The starting design is an antibody Fv that sits against the C-terminal helix and tail of a MerR family transcriptional regulator from Actinomycetes. All structures and binding effects here are model predictions, and experiments might show something different.

Target sequence: MADSPNPADARLAIGEVAHLFGVTVGTVRSWERAGRISATRTPGGQRRFRRGDVEALLAQSAEASA

Starting design: VH: QVQLQQPGAELVKPGASVKLSCKASGYVSDKSSINWVKQRPGQGLEWIGNIFRYLGLIHYNEKFKNKATLTVDTSSSTAYMQLSSLTSDDSAVYYCANLSSGTYYWGQGTLVTVSA VL: DIVMTQAAPSVPVTPGESVSISCRSSKSVYHYIFGNLLYWFLQRPGQSPQLLIYRASNRFSGVPDRFSGSGSGTAFTLRISRVEAEDVGVYYCLQSRHRPSTFGAGTKLELK

Heavy- and light-chain residues carry the prefixes H: and L:, target residues have none, and numbering is sequential along each chain. CDR-H2 covers a hydrophobic patch formed by F21, W31 and L57, while H:D30 forms a salt bridge with R36. CDR-L1 lies along the helix from E55 to A59, and L:Y39 and L:R55 engage E63. The tail, A64 to A66, reaches between the two chains. Each variant is compared with the baseline, the best design so far.

What does H:Y54D do in CDR-H2? It is predicted to be strongly deleterious. The tyrosine hydrogen-bonds to the R36 backbone and rests against R36 and L57. The variant has no reliable modelled pose, but a short, charged aspartate probably cannot supply the same reach or packing surface.

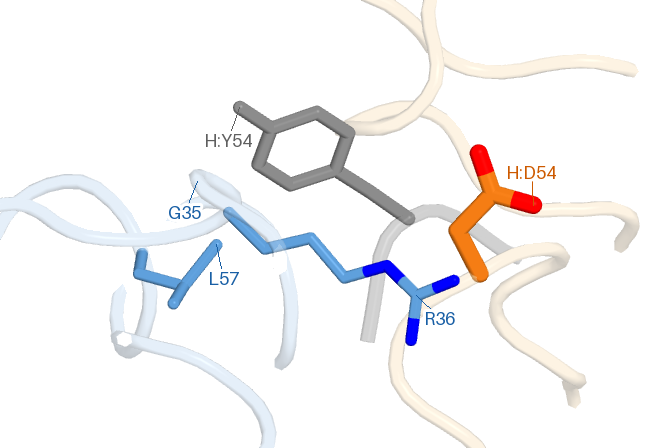
H:Y54D is shown near G35, R36 and L57, with the old side chain gray, the new one orange and target residues blue. Here and below, any dashes link polar atoms that lie close in one sampled model; a bond that most other predictions lack is treated as absent in the text.

How does H:Y54V/H:L55I/H:L57F fare? This combination is predicted to be strongly deleterious. Besides the tyrosine, it replaces leucines that cover F21 and W31, and its placement is uncertain. All the replacements are hydrophobic, which suggests that shape matters too, though no single mutation can be blamed.

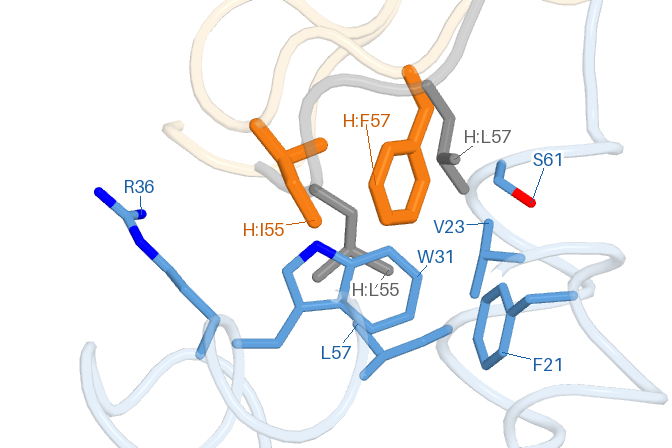
H:L57F and H:L55I are laid onto the baseline pose near F21, W31 and L57.

What follows from L:Y32N/L:F34W/L:Y39H in CDR-L1? The predicted effect is deleterious. In the baseline, L:Y32 hydrogen-bonds to E55, L:F34 touches A56 and A59, and L:Y39 hydrogen-bonds to E63. Shorter polar side chains may fail to reach the glutamates, but there is no dependable pose to confirm this.

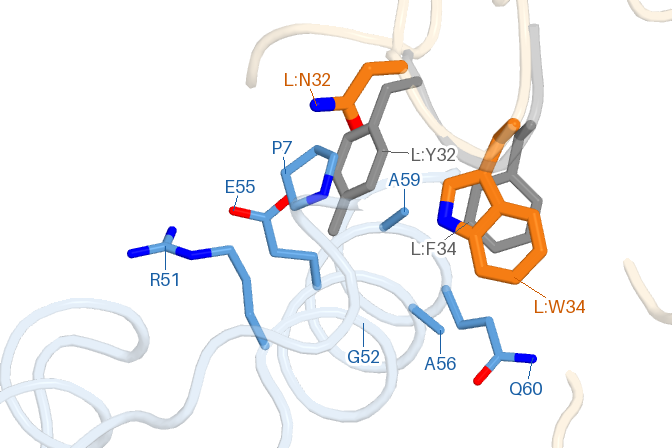
L:F34W and L:Y32N are overlaid on the baseline pose beside E55, A56 and A59.

What about H:N50S/H:F52I/H:L55Y? Together they are predicted to be strongly deleterious. Originally, H:N50 bonds to the S61 backbone, H:F52 lies against L57, Q60 and S61, and H:L55 occupies the hydrophobic patch. The new contacts are unresolved, and the individual effects cannot be separated.

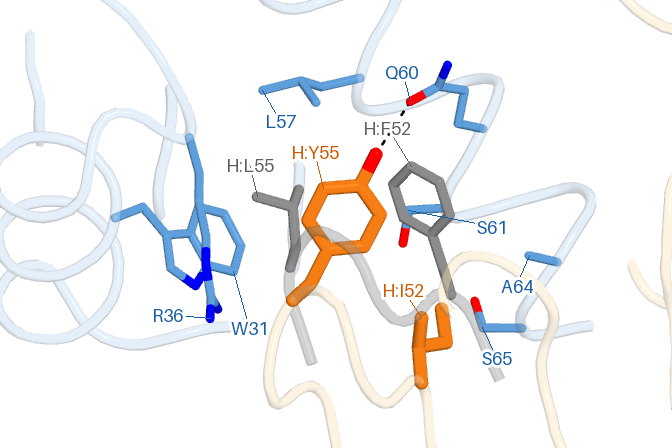
H:L55Y and H:F52I appear with W31, L57, Q60 and S61.

What happens with H:L99S in CDR-H3? It is predicted to be beneficial and becomes the baseline. Leucine only rests against E63 and A64, whereas serine keeps contact with A64 and hydrogen-bonds to its backbone. H:W47 also gains a bond to the S65 backbone, and H:N50 now touches S65. A small hydroxyl side chain plausibly suits the tail's exposed peptide groups.

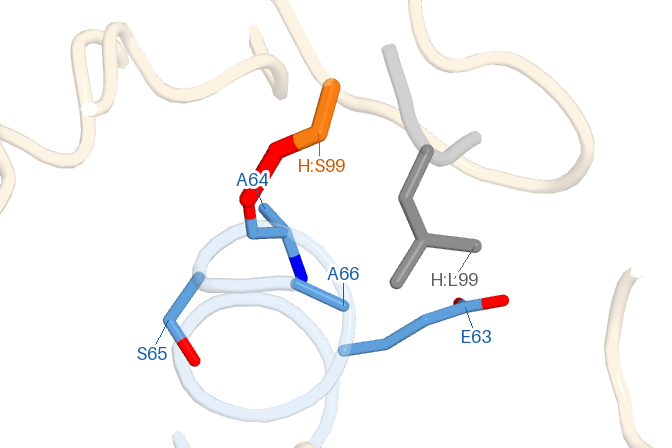
H:L99S is shown beside target residues E63 to A66.

How does H:F52Y/H:G102N/L:S101F compare? It is predicted to be strongly deleterious. In the baseline, H:F52 contacts Q60, S61 and A64, H:G102 grazes E63, and L:S101 hydrogen-bonds to S65. Every replacement is larger, and phenylalanine lacks serine's hydroxyl. Crowding near the tail is possible, although the variant cannot be placed reliably.

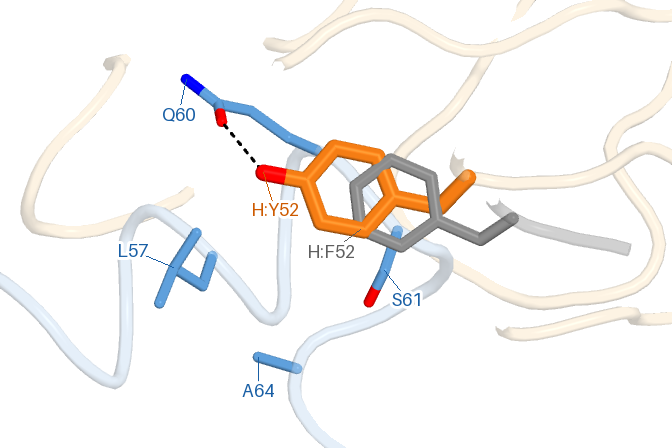
H:F52Y is drawn with L57, Q60, S61 and A64.

What does H:F52L do alone? Its predicted effect is strongly deleterious. Leucine remains hydrophobic but lacks the flat ring that lies across Q60, S61 and A64. That broad surface probably matters, though the leucine's own contacts are uncertain.

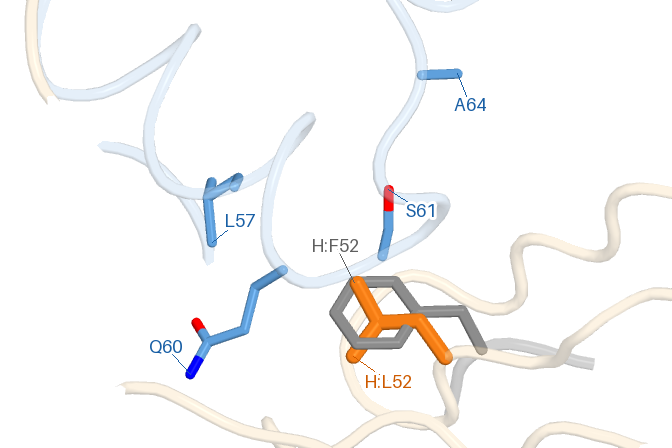
H:F52L appears beside L57, Q60, S61 and A64.

How does H:Y54N turn out? It is predicted to be strongly deleterious, with no trustworthy pose. Because asparagine is uncharged, charge alone is unlikely to explain the earlier aspartate result. Both may lack the length and aromatic surface needed to span R36 and L57.

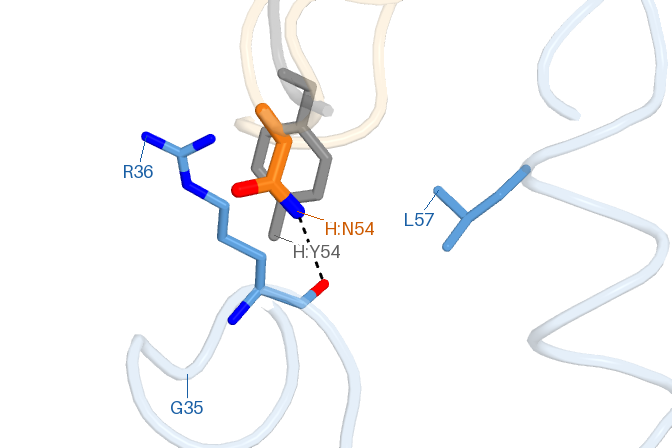
H:Y54N is shown with G35, R36 and L57.

What is the effect of H:S99D? The mutation is predicted to be deleterious. Serine's bond to the A64 backbone disappears, and aspartate finds no lasting contact. The pose shifts, and H:W47 loses its bond to S65. A carboxylate cannot donate a hydrogen bond and may be repelled by E63, so polarity alone seems insufficient here.

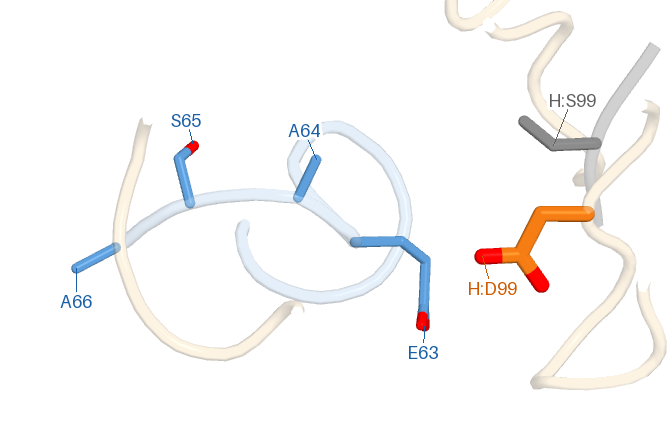
H:S99D is drawn alongside E63 to A66.

What comes of H:L57P/H:S99D/H:S101N? The set is predicted to be strongly deleterious. It replaces the leucine touching F21 and W31, the serine bonded to A64, and a serine that only brushes E63. No clear pose emerges. Aspartate is already unfavorable alone, and proline may additionally distort CDR-H2.

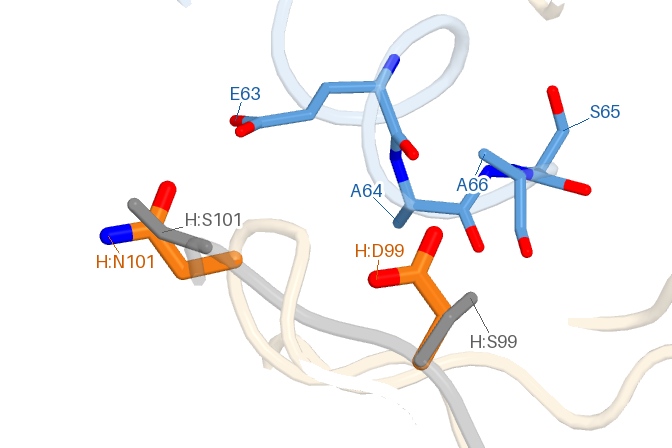
H:S99D and H:S101N are laid onto the baseline pose near E63 to A66.

How does H:S32G/H:S33D/H:G102K perform? The prediction is strongly deleterious. Position H:33 exchanges contact with A64 for S61, while the other mutated positions lose their faint contacts. As the pose moves, H:N35, H:W47 and H:N50 lose interactions with S65, suggesting that the tail is less well seated.

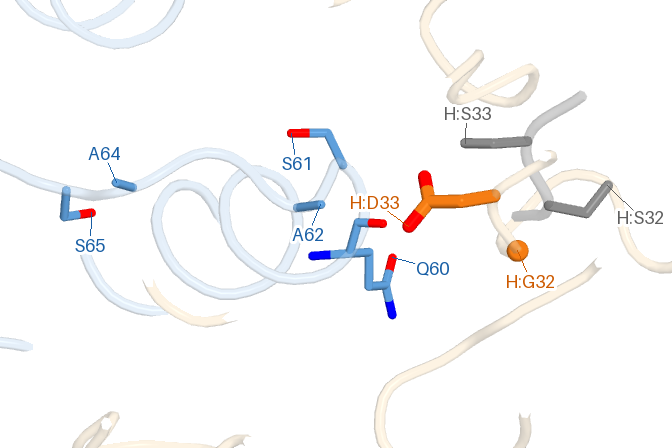
H:S33D and H:S32G appear near S61, A64 and S65.

And H:S33W by itself? It is predicted to be strongly deleterious. Serine sits directly against A64, where a bulky indole may not fit. That remains an inference, since the variant's placement is uncertain.

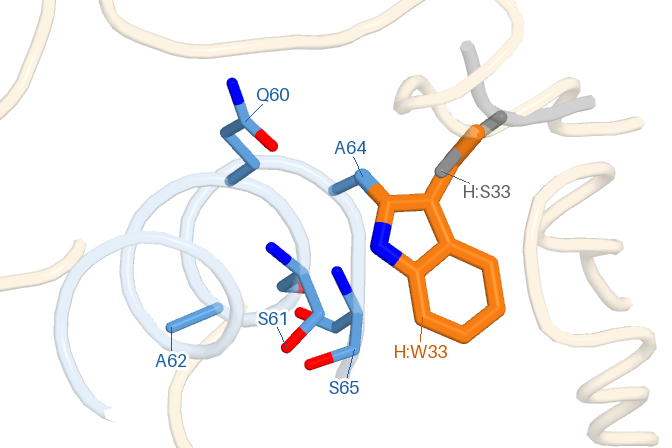
H:S33W is shown among Q60, S61, A64 and S65.

What does H:Y54D do with H:L99S present? It is again predicted to be strongly deleterious and yields no reliable pose. The baseline tyrosine still contacts R36 and L57, and the added bonds at the tail apparently cannot compensate for its removal.

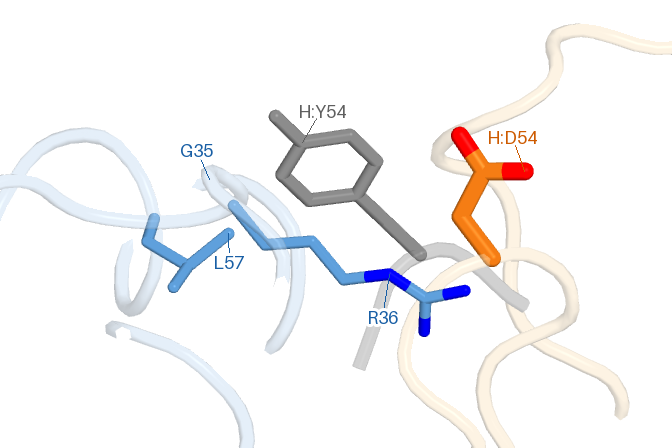
H:Y54D is drawn beside G35, R36 and L57.

What happens with L:F34L? It is predicted to be beneficial and joins H:L99S in the baseline. Phenylalanine touches A59 and Q60, whereas leucine touches A59 and E63. Elsewhere, L:I33 reaches A59 and H:N50 bonds to the A64 backbone, although H:N35 loses contact with S65. The smaller hydrophobic side chain may let CDR-L1 settle more closely on the helix.

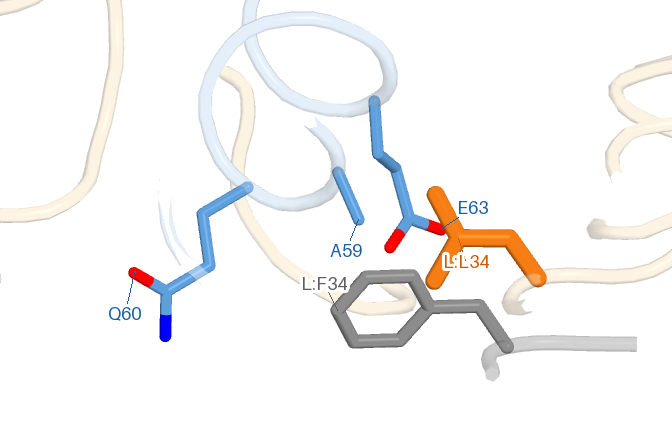
L:F34L appears with A59, Q60 and E63.

How does H:L55V fare? It is predicted to be deleterious. The backbone hydrogen bond to W31 survives, but valine contacts W31 and R36 where leucine covers F21 and W31. H:L57 also loses W31, and contacts around the tail rearrange. Despite some gains there, the shorter side chain seems to cover the hydrophobic patch less well.

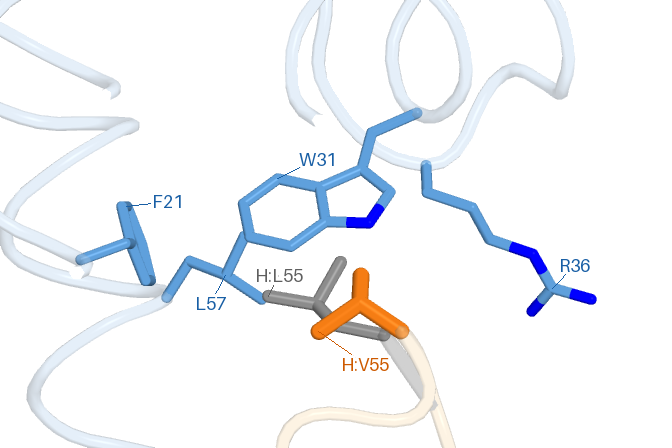
H:L55V is shown with F21, W31, R36 and L57.

What results from H:S33N/L:H31Y/L:A56V? The combination is predicted to be beneficial, and all its mutations enter the baseline. H:N33 bonds to the Q60 and S61 backbone in place of serine's bond to A64. L:Y31 meets A62 where histidine meets A59, and position L:56 has no consistent target contact either way. H:N35 gains a bond to the A66 backbone, while H:N50 loses its bond to A64. The new backbone bonding may help, but no mutation is tested alone.

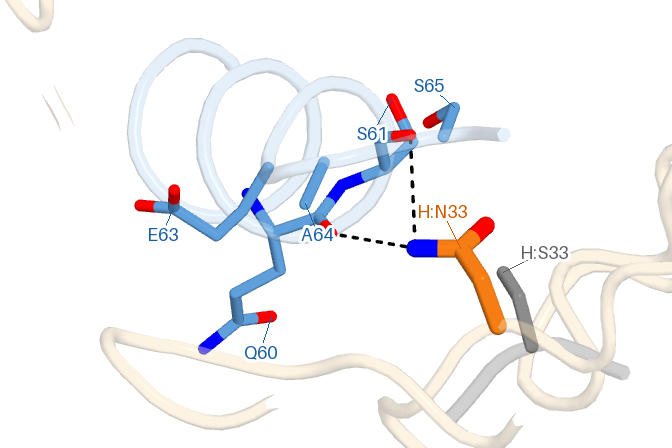
H:S33N is drawn near Q60, S61 and A64.

What does H:I58P/L:L37V/L:R97S do? It is predicted to be strongly deleterious. Positions H:58 and L:97 make no stable target contact before or after, and L:37 merely shifts a glancing contact from A62 to A64, so direct contacts explain little. However, H:N33 loses its bond to S61, H:L57 its contact with F21, and L:Y32 its bond to E55, perhaps through altered loop shapes.

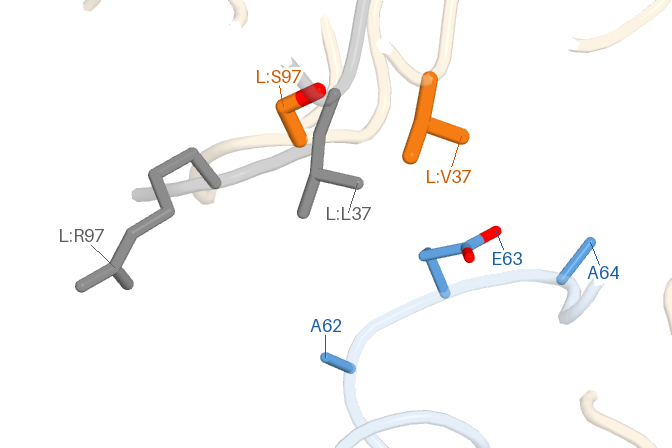
L:L37V and L:R97S appear beside A62, E63 and A64.

The best design overall carries H:S33N/H:L99S/L:H31Y/L:F34L/L:A56V. It is predicted to be a large improvement on the start, with a confidently modelled interface.

Final design: VH: QVQLQQPGAELVKPGASVKLSCKASGYVSDKSNINWVKQRPGQGLEWIGNIFRYLGLIHYNEKFKNKATLTVDTSSSTAYMQLSSLTSDDSAVYYCANSSSGTYYWGQGTLVTVSA VL: DIVMTQAAPSVPVTPGESVSISCRSSKSVYYYILGNLLYWFLQRPGQSPQLLIYRVSNRFSGVPDRFSGSGSGTAFTLRISRVEAEDVGVYYCLQSRHRPSTFGAGTKLELK

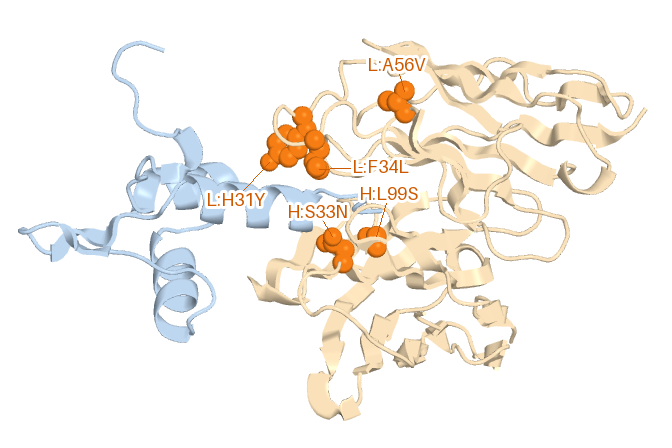
The whole final complex shows the target in pale blue and the binder in pale orange, with side chains that differ from the start as orange spheres.

Against this target, the predictions favor aromatic residues at H:F52 and H:Y54, against Q60/S61 and R36/L57 respectively, and leucines at H:55 and H:57 to cover F21 and W31. At the helix end and tail, they favor compact, uncharged partners for the backbone: H:S99 most clearly, alongside H:N33, H:N35 and L:S101, with H:W47 and H:Y104 lining the tail. Along the helix, they prefer leucine to phenylalanine at L:34 and retain L:Y32 at E55, with L:Y39 and L:R55 at E63.

The predictions disfavor shortening H:Y54 or H:L55, removing the ring of H:F52, and placing aspartate at H:99 or tryptophan at H:33. Prolines in CDR-H2 also look risky, although that evidence comes only from combined mutations.